Scientist: The target is the MTTase N-terminal domain of tRNA-2-methylthio-N(6)-dimethylallyladenosine synthase from Rhodopseudomonas palustris.

Target sequence: RKLHIKSFGCQMNVYDAQRMVDALAPEGFVETANADEADLVILNTCHIREKASEKVYSELGRLRVAKDEAALQGRRMNIAVAGCVAQAEGAEIIRRQPAVDVVVGPQSYHHLPQLLAEAAR

Starting antibody Fv, with heavy (HC) and light (LC) chains each numbered sequentially: VH: QVQLVQSGAEVKKPGASVKVSCKASGYTFTFYLMNWVRQAPRQGLEWMGMINPNTDVTRYAQKFKDRVTMTRDTSTSTVYMELSSLRSEDTAVYYCAREDSDIEIELPLDYWGQGTLVTVSS VL: DIVMTQTPLSLSVTPGQPASISCRSSESLLYSDGDSYLYWYLHKPGQPPQLLIYLASNRFSGVPDRFSGSGSGTDFTLKISRVEAEDVGVYYCMQELKLPDTFGGGTKVEIK

Predicted starting complex, target first:
């Protein structure tokens, strides 16, 4: 299974991305640079600039289109939102973009396998 | 081949409203934020606000918050800026300018419309 | 709001000579990602403004390499190594760290 992480922001986002890769490696995920082939795309951001926050939702709209296209080809693609945006907005993210499967804050990255398993039900 | 084509010049009286259109072509309309910037005679550039055509969310500069409305029509790839309760100080050239909404791309106001002169005079 | 201050207000430059424009912000534009959210635009007569430099120092597509931006935090500089006739216009710095986006007052560049 393939994982693509879109990380934005400072050095902490790079560190957090590696933590999520490490947490998912036992589940058989291998990183890919190509979001189009990913079985899981994680949008990882701690940008709190006002326009950057709105760009998160624009990015999620593009990921929804990619998820729908994968489904037409018989492939399931999951979308997760991580980072400070996930912590700050929580369930509102799924309300605004129902295509999002998982929202995970920085203190819960070790729960990511369980959250993905629950979303797959 | 990106183009932002704005509606023509307008002459208005104080207290009226104006609605300027900006039609986008040559790119995917909903992938870009649309900003509005104006320039009054002999003055610099002033940001008025923005709309995200994907989400229909707007953000306005505080100065204009009570008088400006930005809308979009995704079927025609067009953004509108309406300014009400016009004063002579609102005489300016009004520009639309796009901004890539990709969170990894920081190219604000990379392409601008040709500008629309709005003249407010009694 | 972040205030952007440009100097000088105008420059009269002999063709082929360098020009330097300064921009200072009232707050640091350096964000935790290591970038300074400072941009330079050129407003040529009869044309809409055009983006020259993004994130303080990166040239936008199609911008000649005689244009360079530098600086971080609160102090920024745009340099034109050899001014050409086509470079005439008003140069603006702009910040997009915080809304509202704010512009400097502009620097008019002329050929003498």
């Amino acid at each position: 299974r393939k994982l693509h992480i879109k990380s934005f922001g400072c050095q902490m986002n790079v560190y957090d991305a590696q933590r999520m890769v490490d947490a998912l490696a036992p589940e058989g995920f291998v990183e890919t640079a190509n979001a189009d082939e990913a079985d899981l795309v994680i949008l990882n951001t701690c940008h709190i600039r006002e326009k950057a926050s709105e760009k998160v939702y624009s990015e999620l709209g593009r990921l929804r289109v990619a998820k729908d296209e994968a489904a037409l080809q018989g492939r399931r693609m999951n979308i997760a939102v991580a980072g400070c945006v996930a912590q700050a907005e929580g369930a509102e993210i799924i309300r605004r973009q129902p295509a999002v499967d998982v929202v995970v804050g920085p203190q819960s990255y070790h729960h990511l396998p369980q959250l993905l398993a629950e979303a797959a039900r | 081949q990106v183009q932002l084509v704005q509606s023509g010049a307008e002459v208005k009286k104080p207290g009226a409203s104006v609605k300027v259109s900006c039609k986008a072509s040559g790119y995917t309309f909903t992938f870009y934020l649309m900003n509005w910037v104006r320039q009054a005679p002999r003055q610099g550039l002033e940001w008025m606000g923005m709309i995200n055509p994907n989400t229909d969310v707007t953000r306005y500069a505080q100065k204009f918050k009570d008088r400006v409305t930005m809308t979009r029509d995704t079927s025609t790839s067009t953004v509108y800026m309406e300014l009400s309760s016009l004063r002579s100080e609102d005489t300016a050239v009004y520009y639309c300018a796009r901004e890539d909404s990709d969170i990894e791309i920081e190219l604000p106001l990379d392409y601008w419309g040709q500008g629309t002169l709005v003249t407010v005079s009694s | 709001d972040i205030v952007m201050t440009q100097t000088p207000l105008s420059l009269s430059v002999t063709p082929g000579q360098p020009a330097s424009i300064s921009c200072r912000s009232s707050e640091s534009l350096l964000y935790s990602d290591g970038d300074s959210y400072l941009y330079w635009y050129l407003h040529k007569p009869g044309q809409p403004p055009q983006l020259l430099i993004y994130l303080a120092s990166n040239r936008f597509s199609g911008v000649p390499d005689r244009f360079s931006g530098s600086g971080s935090g609160t102090d920024f500089t745009l340099k034109i190594s050899r001014v050409e006739a086509e470079d005439v216009g008003v140069y603006y710095c702009m910040q997009e760290l915080k809304l509202p986006d704010t512009f400097g007052g502009g620097t008019k560049v002329e050929i003498k």

Every structure and outcome here is a computed prediction, and none is measured.

What does HC I103L + LC Y31H do in the first step?

Colleague: Predicted affinity increases slightly, and both replacements are kept. In CDR-H3, leucine retains isoleucine's contacts with target F8, K55 and V56 and trades T45 for A52. In CDR-L1, histidine still lies against target R49, while its hydrogen bond moves from the backbone of I48 to that of H47. Either replacement could account for the gain.

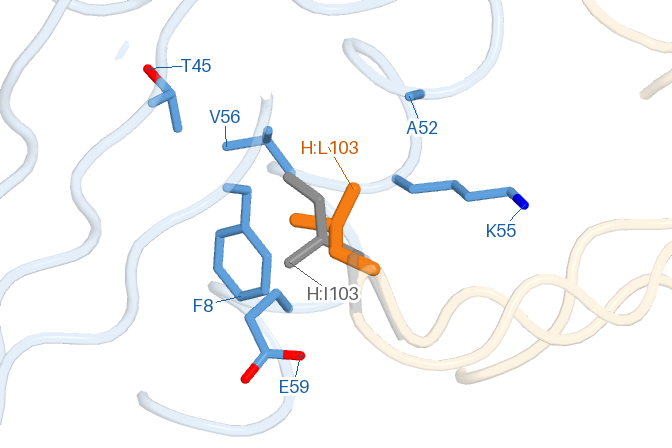
HC I103L with target F8, A52, K55 and V56, showing the old side chain in gray, the new one in orange and target residues in blue. In every panel, a dashed line is a polar contact in that particular model; some don't hold up in repeat predictions, and the text doesn't count them.

Scientist: What about HC L103I + LC D33N?

Colleague: Predicted affinity is about the same, so neither is kept. Isoleucine loses contact with target V56. LC D33 only grazes target G9 and C10, whereas asparagine rests against C10 and makes a backbone hydrogen bond to Q11. Elsewhere, HC E106 loses its salt bridge to target K55, so gains and losses may cancel.

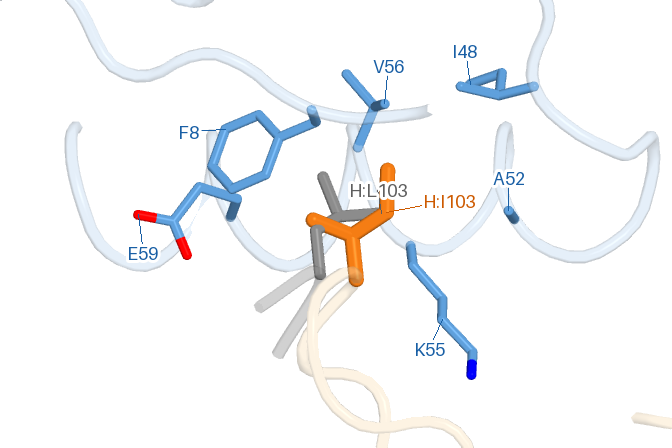
HC L103I near target F8, A52, K55 and V56.

Scientist: And HC R59H + HC S101D?

Colleague: Predicted affinity decreases slightly, and the pair is dropped. Histidine in CDR-H2 gives up arginine's salt bridge to target E50 and hardly reaches E54. Aspartate in CDR-H3 exchanges serine's hydrogen bonds to target R62 for a salt bridge, and adds a hydrogen bond to S58. This step cannot separate their effects.

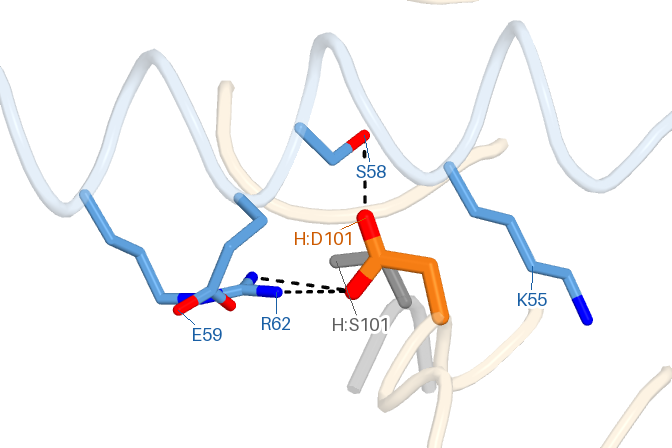
HC S101D with target K55, S58, E59 and R62.

Scientist: What does HC S101D do alone?

Colleague: Again there is a slight decrease in predicted affinity, so serine stays. The salt bridge to target R62 forms, but serine's hydrogen bonds disappear, and here the new negative charge sits near target E59. Both aspartate variants lose those hydrogen bonds, which suggests that the salt bridge does not make up for them.

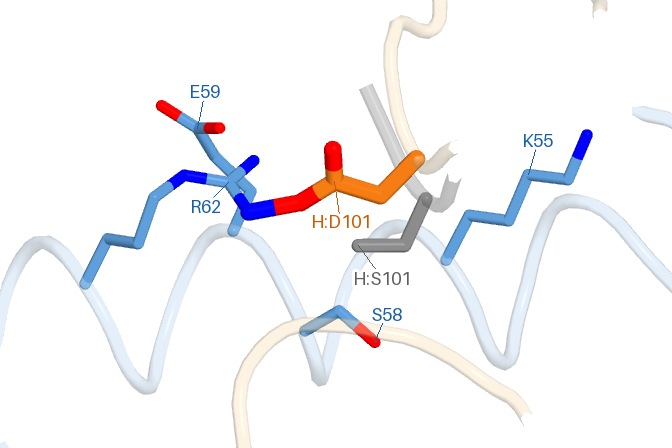
HC S101D beside target K55, S58, E59 and R62.

Scientist: How does LC E96D fare?

Colleague: It increases predicted affinity slightly and joins the best design so far. The shorter acid in CDR-L3 lies less closely against target K51, but keeps that salt bridge and the backbone hydrogen bond to R49. It also gains a salt bridge to target R49, which may explain the small benefit.

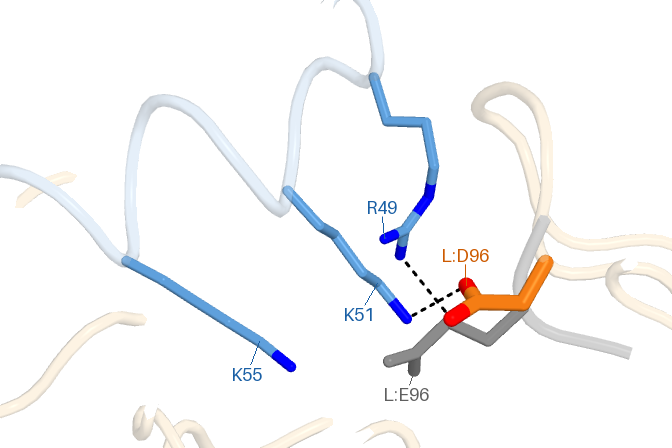
LC E96D with target R49, K51 and K55.

Scientist: What happens with LC D33N on that design?

Colleague: Predicted affinity decreases, and aspartate stays. Asparagine settles against target G9, where aspartate only skims G9, C10 and Q11. HC I105 loses a backbone hydrogen bond to target K55, but HC F31 gains one to target R62, so the contacts offer no clear explanation.

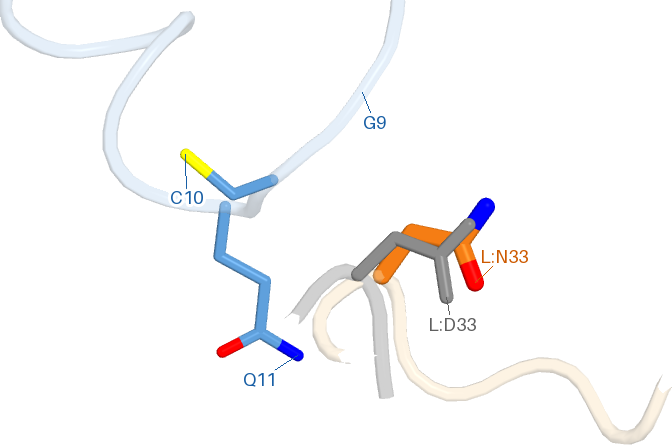
LC D33N near target G9, C10 and Q11.

Scientist: And HC L103I by itself?

Colleague: Predicted affinity hardly moves, and leucine remains. Isoleucine holds on to target F8 but loses leucine's contacts with A52, K55 and V56. Either hydrophobic side chain seems adequate here, perhaps because both reach the aromatic ring.

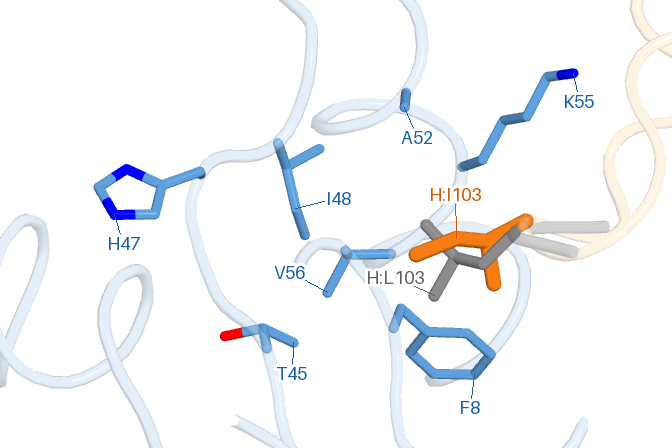
HC L103I with target F8, A52, K55 and V56.

Scientist: What comes of HC Y32E?

Colleague: An increase in predicted affinity, so it is carried forward. This CDR-H1 tyrosine has no lasting target contact, and glutamate only just reaches target R62. Its neighbor HC F31 gains a backbone hydrogen bond to target R62 and contact with V65. The benefit may come from a better seated loop or longer-range attraction to the arginine, since the glutamate forms no salt bridge.

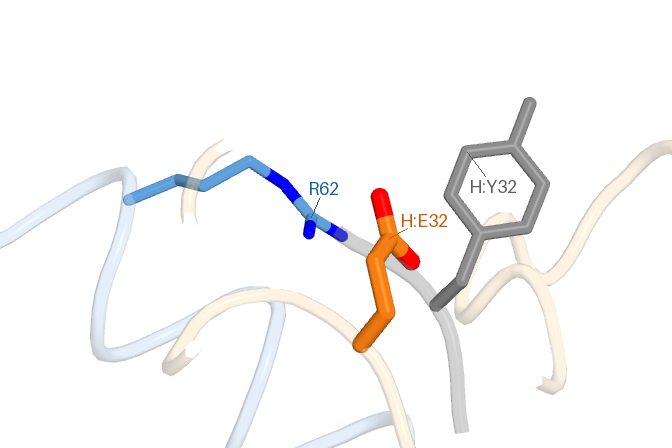
HC Y32E near target R62.

Scientist: How about HC V57R + HC E99Q?

Colleague: Predicted affinity stays level, and neither is adopted. In CDR-H2, valine touches target E54, whereas arginine forms salt bridges with E54, E89 and E92 but also lies against the positive R96. In CDR-H3, glutamine loses glutamate's salt bridges to target K51 and K55, offering a hydrogen bond to K51 instead. New charge pairs at one site may offset their loss at the other.

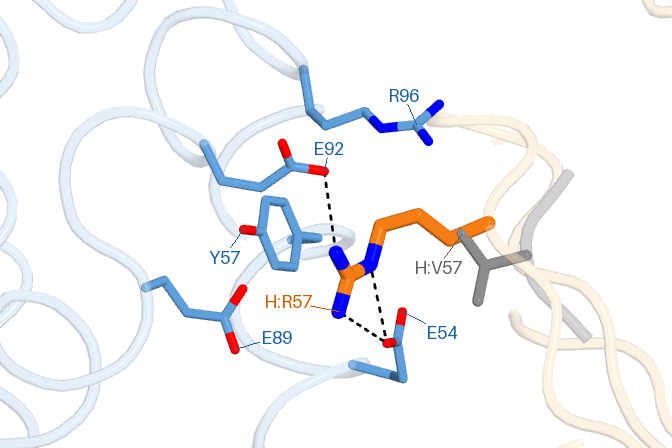
HC V57R among target E54, Y57, E89, E92 and R96.

Scientist: What is the effect of LC L99N + LC D101Q?

Colleague: The pair decreases predicted affinity and is discarded. In CDR-L3, leucine rests against target E50 and K51, and aspartate forms a salt bridge with K51. Afterward, asparagine hydrogen bonds to that lysine but leaves target E50, and glutamine scarcely reaches the lysine. Lost charge pairing and lost nonpolar contact are both plausible causes.

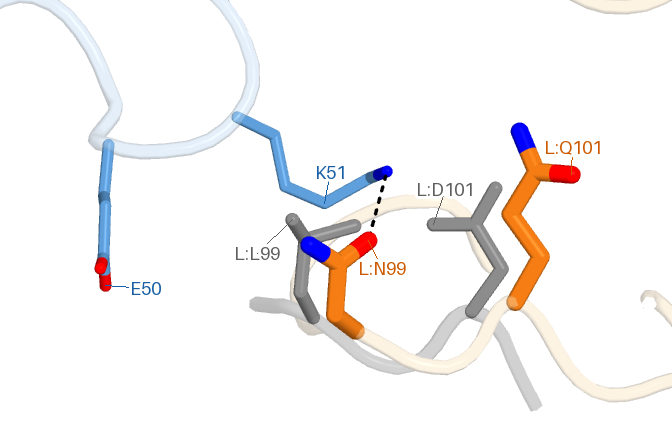
LC L99N + LC D101Q with target E50 and K51.

Scientist: And LC D96E?

Colleague: Predicted affinity is essentially unchanged, so aspartate stays. Glutamate now keeps the salt bridges to target R49 and K51 and adds K55, while HC N52 and HC S101 lose hydrogen bonds to target S58 and R62, respectively. Aspartate's earlier edge thus seems small and dependent on its surroundings.

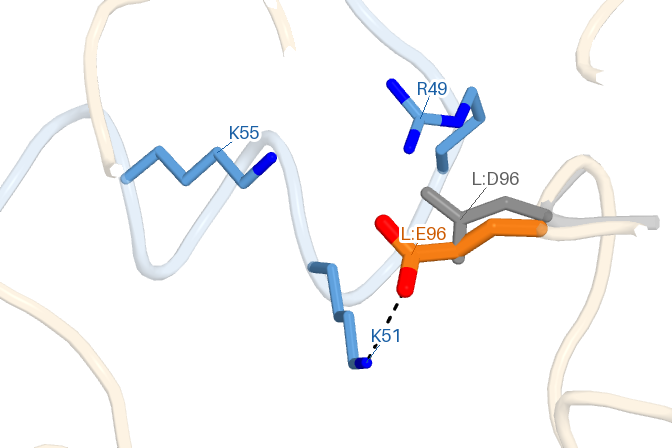
LC D96E beside target R49, K51 and K55.

Scientist: What does HC T55D do?

Colleague: Predicted affinity increases, making this the best design so far. Threonine in CDR-H2 hydrogen bonds to target E54 and touches Y57. Aspartate trades those contacts for a salt bridge to target R96, and HC V57 also shifts onto that arginine. Pairing with this positive loop residue probably outweighs what is lost.

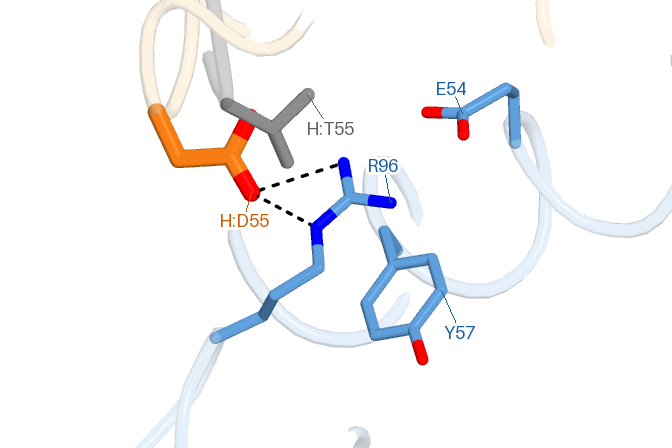
HC T55D with target E54, Y57 and R96.

Scientist: How does LC G34H turn out?

Colleague: It leaves predicted affinity about where it is and is not kept. Glycine in CDR-L1 makes no stable target contact, while histidine lies against target Q11 and hydrogen bonds to it. That bond may do little more than replace bonds to water.

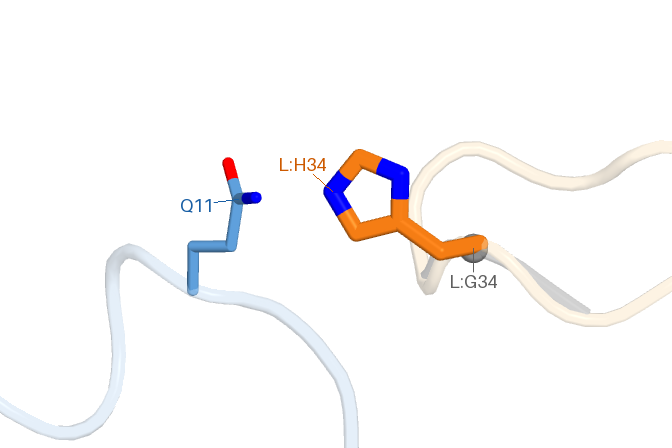
LC G34H beside target Q11.

Scientist: And LC S36T?

Colleague: There is no real change in predicted affinity, and serine remains. Neither side chain at this CDR-L1 position engages the target consistently, so the added methyl group presumably has little to contribute.

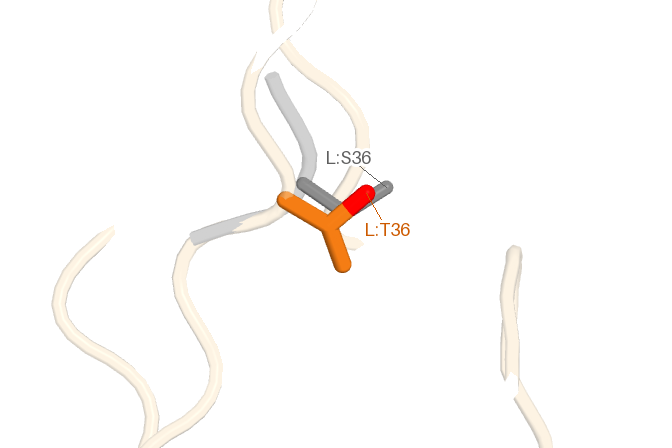
LC S36T, with no target residue near enough to draw.

Scientist: What about HC L109I + LC D35N?

Colleague: Predicted affinity increases slightly, and both are kept. These positions, in CDR-H3 and CDR-L1, make no persistent target contact before or after. Elsewhere, HC N35, HC N52 and HC S101 gain hydrogen bonds to target K51, S58 and R62, respectively, while LC D96 loses its salt bridge to target K51. The effect looks indirect and cannot be assigned to either replacement.

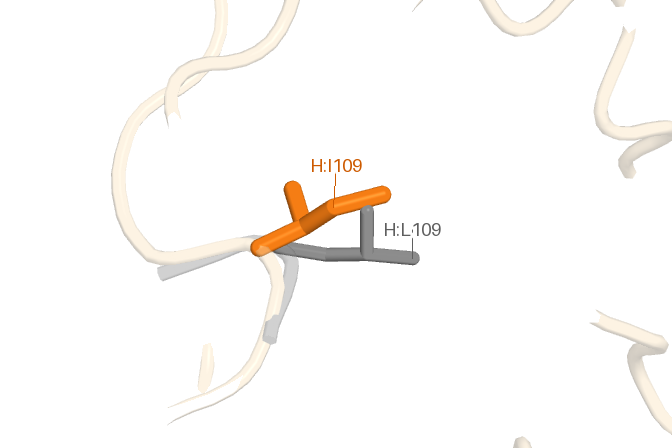
HC L109I, with no target residue close enough to show.

Scientist: What follows from LC H31R?

Colleague: Predicted affinity holds roughly steady, so histidine stays. Arginine touches target I48 but gives up histidine's contacts with H47 and R49, including the hydrogen bond to the H47 backbone. HC E106 gains a hydrogen bond to target H47, which may compensate.

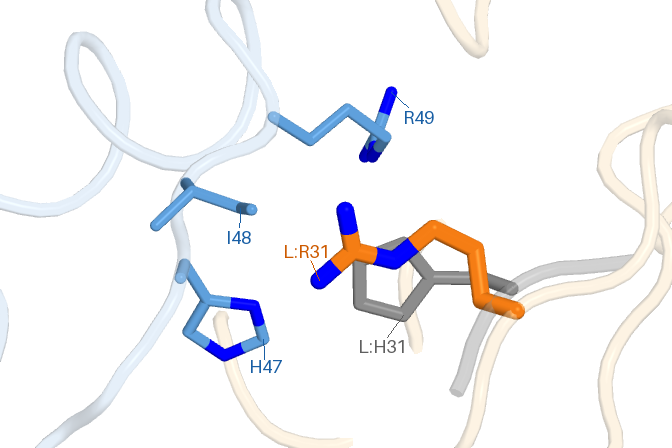
LC H31R with target H47, I48 and R49.

Scientist: And HC E99D?

Colleague: Predicted affinity decreases, and glutamate is retained. Both acids form salt bridges with target K51 and K55, so the direct contacts do not explain it. HC N35 and HC N52 lose hydrogen bonds to target K51 and S58, suggesting that the shorter side chain may reach the lysines at a cost to neighboring contacts.

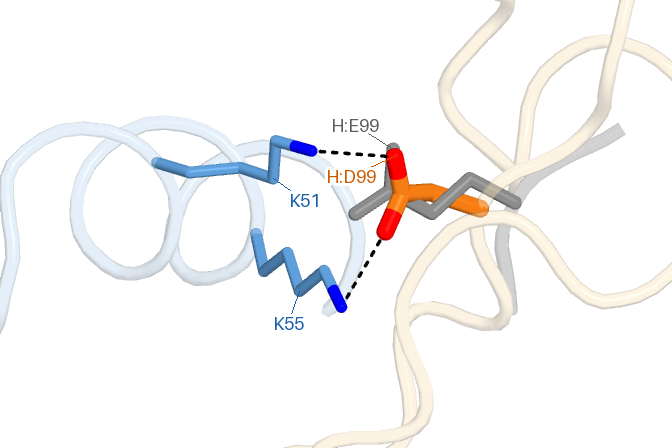
HC E99D with target K51 and K55.

Scientist: Which design is best overall?

Colleague: The one carrying HC Y32E + HC T55D + HC I103L + HC L109I + LC Y31H + LC D35N + LC E96D. Its predicted affinity increases greatly over the start, and its interface is modelled with confidence.

Final sequence: VH: QVQLVQSGAEVKKPGASVKVSCKASGYTFTFELMNWVRQAPRQGLEWMGMINPNDDVTRYAQKFKDRVTMTRDTSTSTVYMELSSLRSEDTAVYYCAREDSDLEIELPIDYWGQGTLVTVSS VL: DIVMTQTPLSLSVTPGQPASISCRSSESLLHSDGNSYLYWYLHKPGQPPQLLIYLASNRFSGVPDRFSGSGSGTDFTLKISRVEAEDVGVYYCMQDLKLPDTFGGGTKVEIK

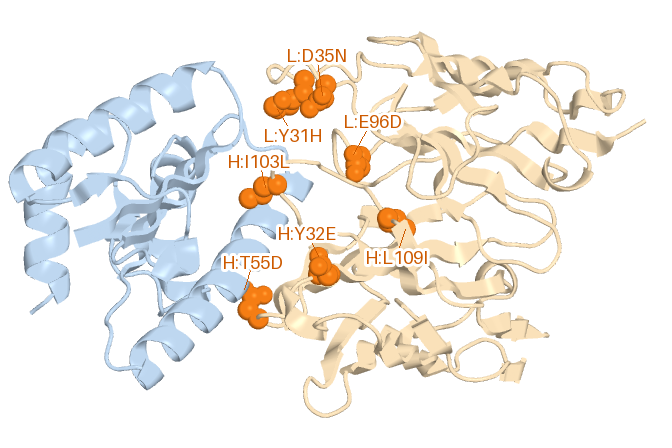
The whole final complex, with the target in pale blue, the binder in pale orange and side chains that differ from the start as orange spheres.

Scientist: So what does this target want from a binder?

Colleague: The predictions favor acids facing its lysines and arginines. At the center, HC E99, HC E106, LC D96 and LC D101 meet the cluster of target R49, K51 and K55. Length matters at HC 99, where glutamate is preferred, while LC 96 accepts either acid. The clearest single gains come from acids farther out: HC D55 paired with target R96, and HC E32 near target R62.

Around these charges, the favored design has leucine at HC 103 against target F8, though isoleucine does about as well, and LC L99 against target E50 and K51. Polar residues supply hydrogen bonds, from HC S101 to target R62, HC N52 to target E54 and S58, and LC H31 to the backbone of target H47.

The predictions argue against aspartate at HC 101 near target E59, shortening HC E99, making LC D33N alone, and replacing LC L99 and LC D101 together with amides. Extra contacts near target Q11 bring no predicted gain.